Biochemist: The target is a DUF6894 domain-containing protein from an unclassified Mesorhizobium: MALYYFHLDNNGTRFPDDGGTECQDVAAVRYEAISFLAEMTRNALPDGDDHKLVIVVRDGGGDLVFRASILFEVETGRLSAPPH

The starting nanobody is: QLQLVESGGGLVQAGGSMRLSCAASGSISDGIMGWHRQAPGKQRELVAAIIRRFTSYDDSVKGRFTISRDNTKNTVYLQMNSLKVEDTAVYYCARSFGDPGNPDYWGQGTQVTVSS

Structural biologist: None of these binders has been made or assayed, so all structures and binding effects are predictions.

Biochemist: What does R52L/S56N/D99I do to the nanobody?

Structural biologist: In CDR2, R52 salt-bridges target E39 and contacts S35 and F36, while S56 meets target F15 and P16. In CDR3, D99 grazes target T13. The step is predicted to be neutral. L52 packs against target E39 and M40, and N56 hydrogen-bonds to the target's R14 backbone, perhaps offsetting the lost bridge.

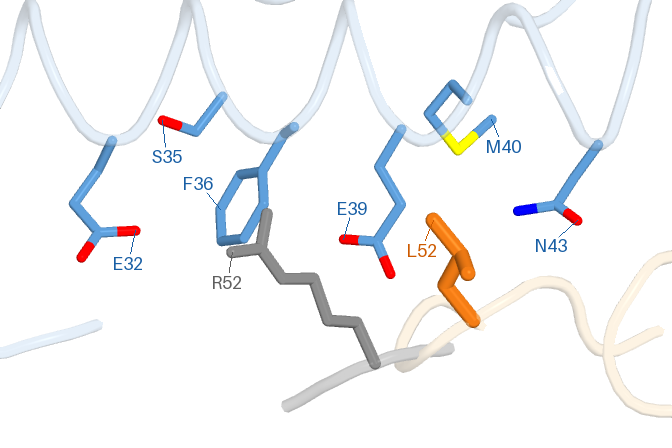
R52L, with the old side chain gray, the new one orange, and target residues including E39 and M40 blue. Dashes in these pictures mark polar contacts in a single prediction; the description keeps to bonds found in a majority of the models.

Biochemist: And I50M, where the CDR2 isoleucine only brushes target F15?

Structural biologist: Predicted binding holds level. Methionine is equally peripheral, and the pose shifts, trading some contacts for others.

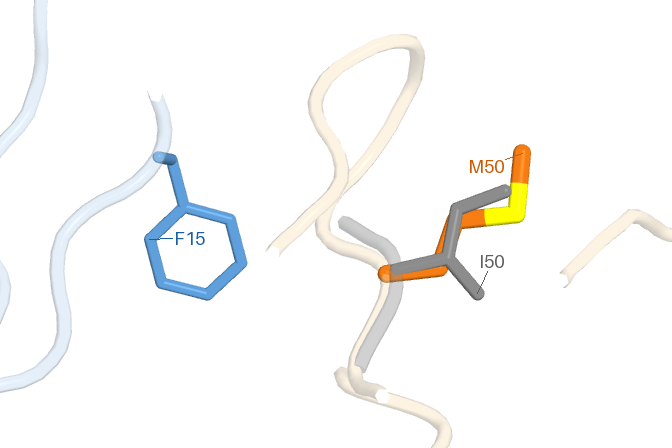
I50M beside target F15, with the old binder laid onto the new pose.

Biochemist: Binder Y57 meets target D18 through packing and a backbone hydrogen bond. What about Y57K?

Structural biologist: It is neither a better nor a poorer predicted binder. K57 and framework K62 both lose target D18, but new hydrogen bonds to target T21 and R14 may compensate.

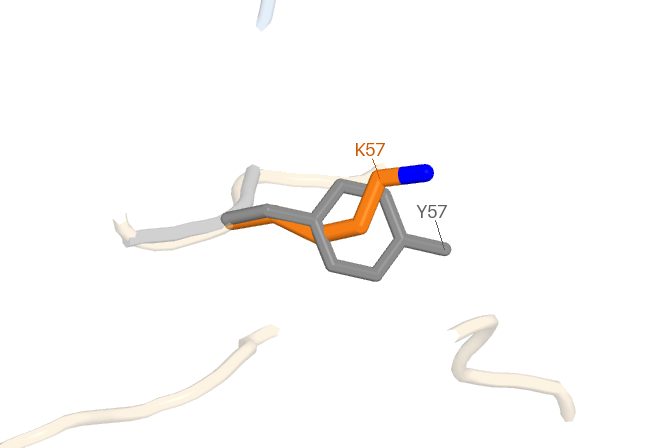
Y57K, with the old binder laid onto the new pose.

Biochemist: Suppose it comes as A49Y/S56Q/Y57K, also replacing residues that lie against target F15?

Structural biologist: That is computed to be unfavorable, and no reliable pose emerges. Since Y57K alone is tolerated, crowding by tyrosine at 49 is plausible, though unproven.

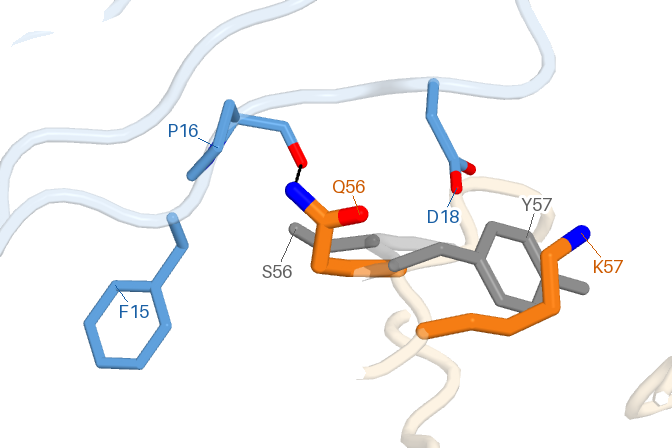
S56Q and Y57K with target F15, P16 and D18.

Biochemist: How does F54I/S56G/F97T fare?

Structural biologist: F54 rests on target F6 and F36, S56 bonds to the target's P16 backbone, and CDR3's F97 skims target D47. The modelled interface holds steady. I54 keeps both aromatic partners and adds target F15 and D17, and T97 reaches target N43, possibly balancing the bond that glycine loses.

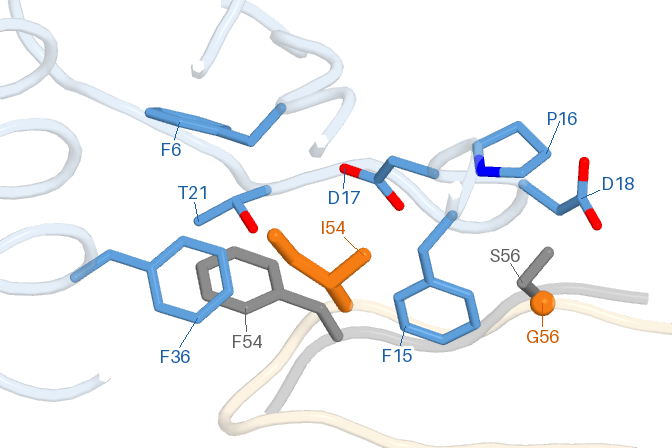
F54I and S56G among target F6, F15, P16, D17 and F36.

Biochemist: What of I32L in CDR1, at the fringe of target F15?

Structural biologist: It is predicted to be neutral. Leucine finds no lasting contact, and there is probably little to lose.

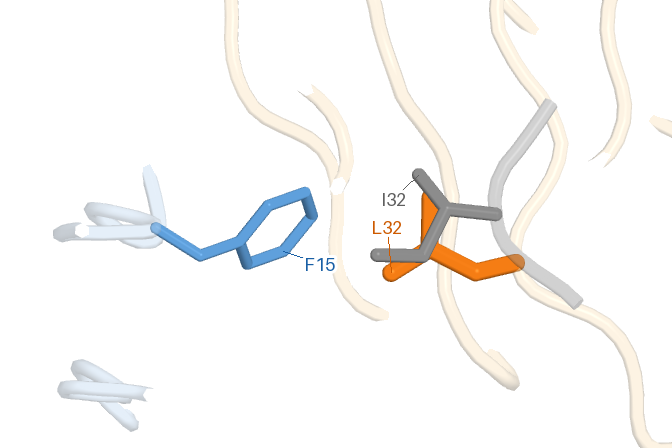
I32L near target F15.

Biochemist: CDR2's R53 lies against target T21 and salt-bridges target E32. What happens with R53Q?

Structural biologist: The modelled interface improves, and this becomes the parent sequence. Glutamine hydrogen-bonds to both residues, so a shorter, neutral amide seems to fit between the target's strand and helix better than arginine.

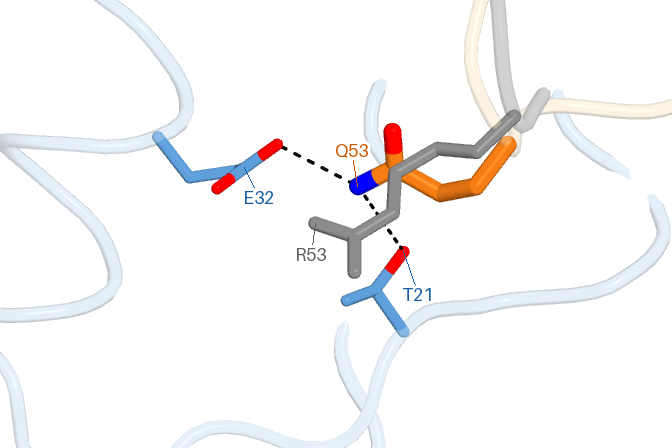
R53Q with target T21 and E32.

Biochemist: From there, what about I32G/A49V/R52Y?

Structural biologist: I32 and A49 border target F15, and R52 now pairs with target E32 and E39. The variant is a poorer predicted binder. Y52 lies along the target helix without those salt bridges, and Q53 loses its bond to target T21. Removing the charge may contribute, although leucine is tolerated there in the earlier combination.

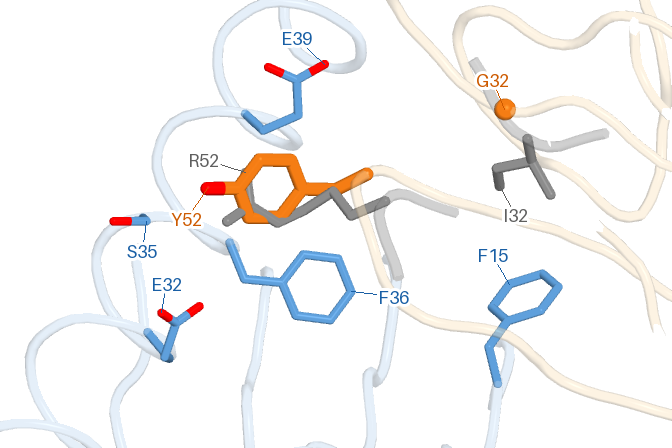
R52Y and I32G with target F15, E32, F36 and E39.

Biochemist: Binder T55 pairs backbone to backbone with target D18. What does T55I do?

Structural biologist: It is predicted to be strongly deleterious, leaving no trustworthy pose. A backbone contact does not explain why the side chain matters so much.

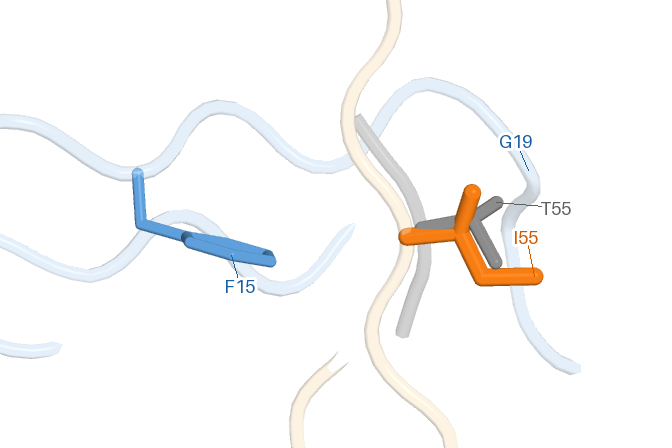
T55I near target F15 and G19, with the variant laid onto the earlier pose.

Biochemist: And A49R/R52E/F97N?

Structural biologist: A49 touches target F15, R52 bridges the helix glutamates, and F97 sits loosely by target M40, N43 and A44. The modelled interface deteriorates sharply, and the binder cannot be placed reliably. Repulsion between E52 and target E32 and E39 is one likely cause.

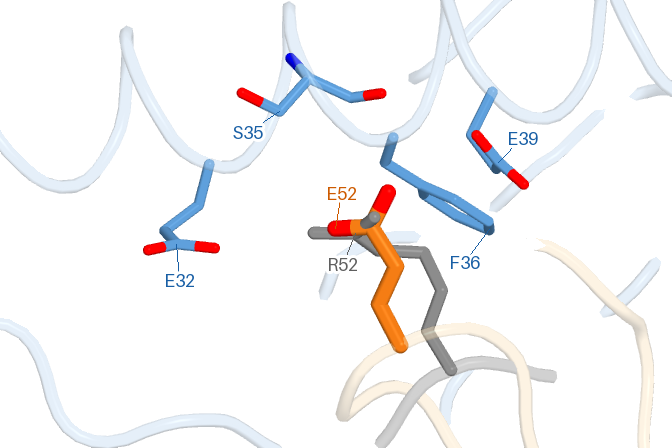
R52E with target E32, S35, F36 and E39.

Biochemist: What follows from D30T/Q53K/T55I?

Structural biologist: CDR1's D30 sits near like-charged target E39, Q53 bonds to target T21 and E32, and T55 pairs with target D18. The step is computed to be unfavorable. I55 keeps the backbone pairing, but K53 holds only target E32, and A49 leaves target F15. Those losses may matter, as may T55I itself.

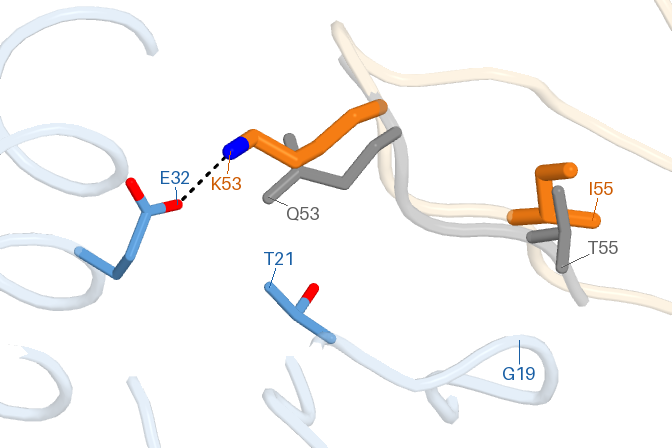
T55I and Q53K with target G19, T21 and E32.

Biochemist: How about I51R/F54W/T55I, all in CDR2?

Structural biologist: I51 contacts target F15, F36 and M40, F54 contacts target F6, D17 and F36, and T55 has its bond to target D18. This is a far better predicted binder and becomes the parent sequence. In a shifted pose, R51 salt-bridges target E32 and E39. W54 nestles among target F6, L8, F15, D17 and F36 and hydrogen-bonds to the F6 backbone, while I55 pairs with the backbone of target D18 and G19. Charge matching and a fuller pocket probably cooperate, but no single replacement can take the credit.

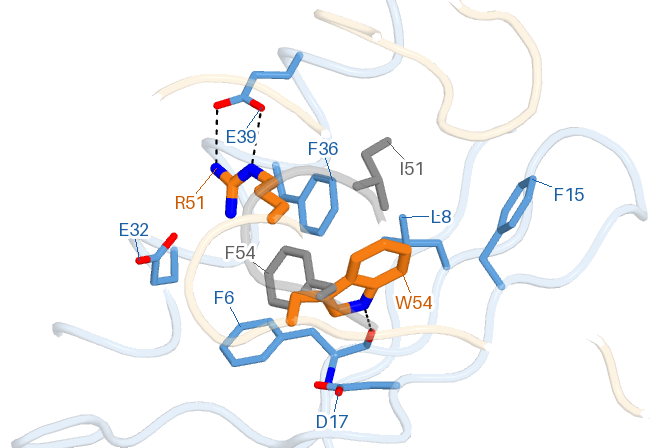
F54W and I51R with target F6, L8, F15, E32, F36 and E39.

Biochemist: What does Q53Y/W54M/G98Y do to that parent sequence?

Structural biologist: Q53 now touches target T21 and bonds to the E22 backbone, W54 occupies the pocket, and CDR3's G98 grazes the target helix. The combination is computed to be highly unfavorable. Without a dependable pose, losing the tryptophan ring is only a suspected cause.

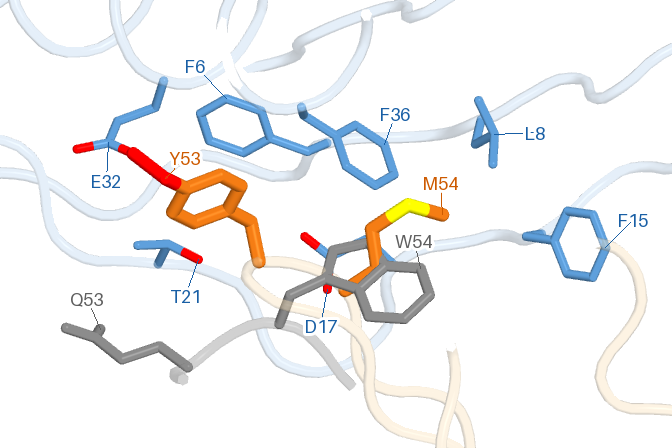
W54M and Q53Y with target F6, L8, T21 and F36.

Biochemist: And I55F, at the backbone pairing with target D18 and G19?

Structural biologist: The modelled interface deteriorates. F55 leans on both residues but loses the G19 bond, and R51 loses target E32. The bulky ring may nudge CDR2 out of position.

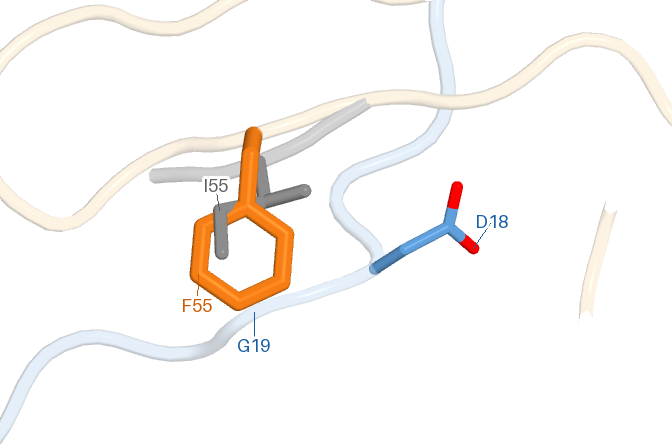
I55F beside target D18 and G19.

Biochemist: What about I55K at the same spot?

Structural biologist: That replacement is predicted to be neutral. Lysine keeps the bond to target D18 and also drops G19, so that loss alone seems not to explain phenylalanine's result.

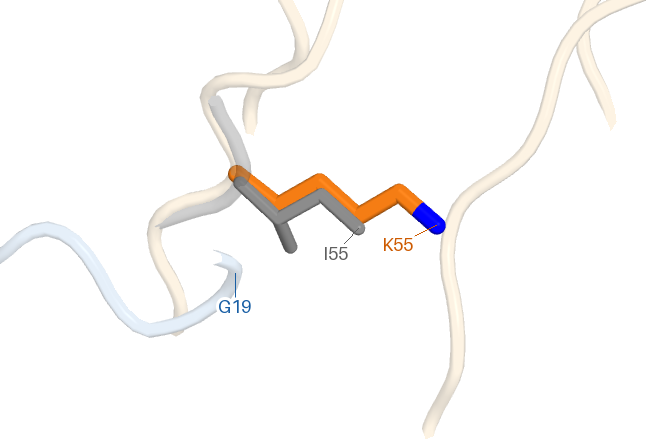
I55K beside target G19.

Biochemist: How does I55N/Y57E/F97Y turn out?

Structural biologist: I55 and Y57 both engage target D18, and F97 rests on target R42. The result is a much poorer predicted binder. The backbone bonds to D18 and the R42 contact survive, but E57 puts a negative charge beside that aspartate, and W54 loses target L8. Repulsion plausibly contributes.

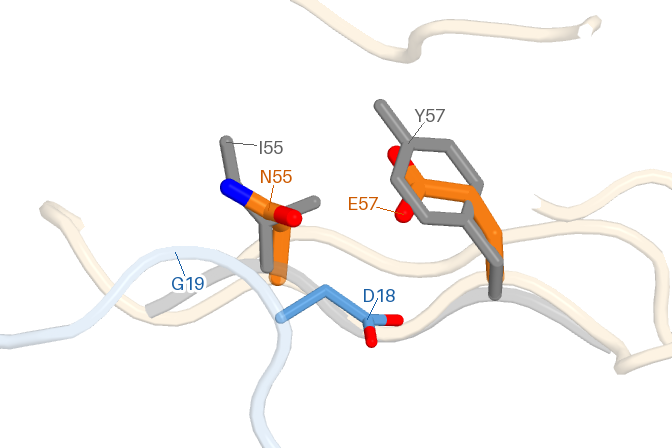
I55N and Y57E with target D18 and G19.

Biochemist: And I32W/S56T/D99F?

Structural biologist: I32 now touches target F36, S56 meets target F15 and P16, and D99 hydrogen-bonds to target N10. The step is predicted to be strongly deleterious. W32 and F99 gain broad hydrophobic contact, including target M40, yet R51, Q53 and W54 lose their polar links to target E32, E22 and F6, respectively. The added bulk appears to unseat CDR2.

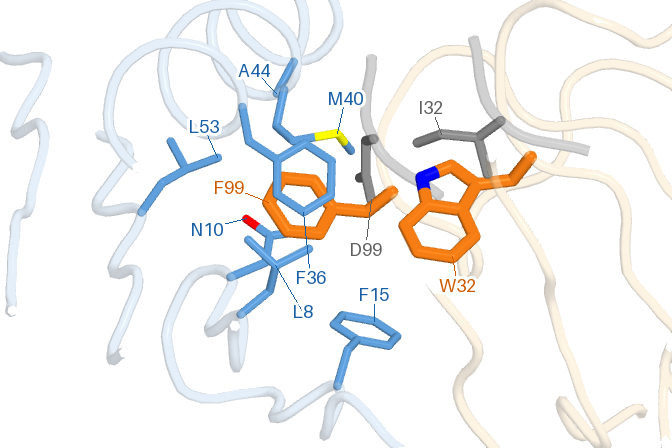
D99F and I32W with target L8, N10, F15, F36 and M40.

Biochemist: What happens with W54Y/G98Q/P100I?

Structural biologist: W54 sits in the pocket, G98 skims the target helix, and P100 lies on target F15. The modelled interface deteriorates greatly. Q98 gains bonds to target N10 and N43, and I100 keeps target F15, but Y54 bonds to target E32 instead of the F6 backbone. The pose shifts and R51 loses E32, suggesting that tyrosine anchors the loop differently.

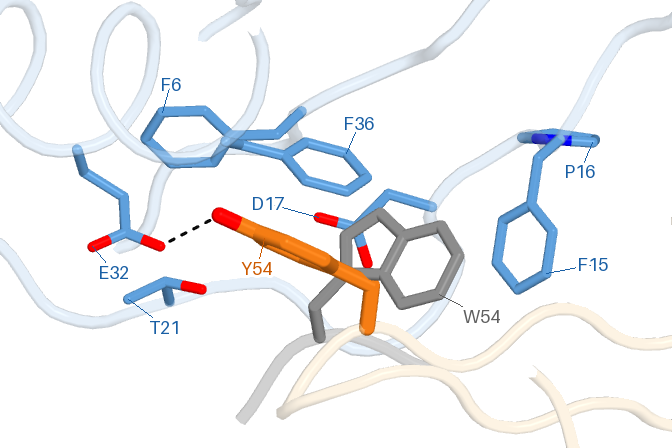
W54Y with target F6, F15, E32 and F36.

Biochemist: And W54S alone, in that same pocket?

Structural biologist: It is computed to be highly unfavorable. Serine still bonds to the target's F6 backbone but no longer packs against F6 or L8, and the pose moves. The hydrogen bond apparently cannot substitute for the large ring.

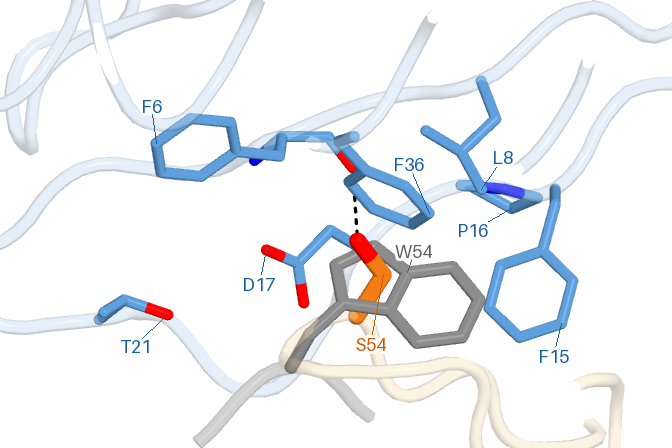
W54S with target F6, L8, F15, D17 and F36.

Biochemist: Which design is best overall?

Structural biologist: The one carrying I51R/R53Q/F54W/T55I, a far better predicted binder than the start: QLQLVESGGGLVQAGGSMRLSCAASGSISDGIMGWHRQAPGKQRELVAAIRRQWISYDDSVKGRFTISRDNTKNTVYLQMNSLKVEDTAVYYCARSFGDPGNPDYWGQGTQVTVSS

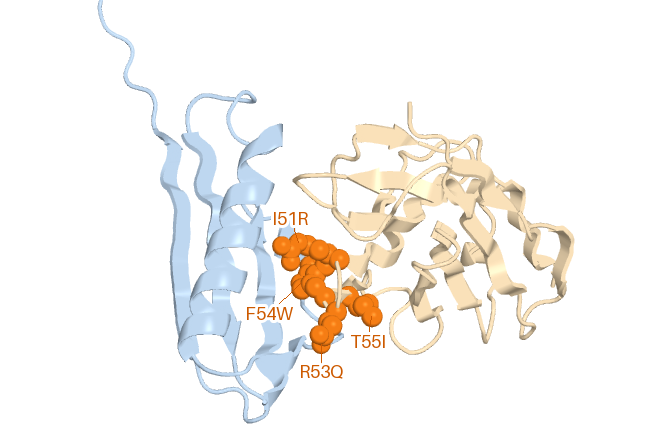
The final complex, with the target pale blue, the binder pale orange, and I51R/R53Q/F54W/T55I as orange spheres.

Biochemist: So what does this target want from a binder?

Structural biologist: The predictions favor an interface carried by CDR2. Tryptophan at 54 fills the hydrophobic pocket around target F6, L8, F15 and F36. Arginines at 51 and 52 face the acidic helix bearing target E32 and E39, and glutamine at 53 supplies hydrogen bonding near target T21. Binder residues 55 to 57 follow the target's P16 to G19 loop, largely through backbone bonds. Position 55 depends on context: alongside R51 and W54, isoleucine or lysine suits it and phenylalanine does not.

The predictions disfavor a small residue at 54. On the less certain evidence of combined replacements, they also disfavor acidic residues at 52 or 57, and extra bulk at 32, 49 or 99, even where it adds contact.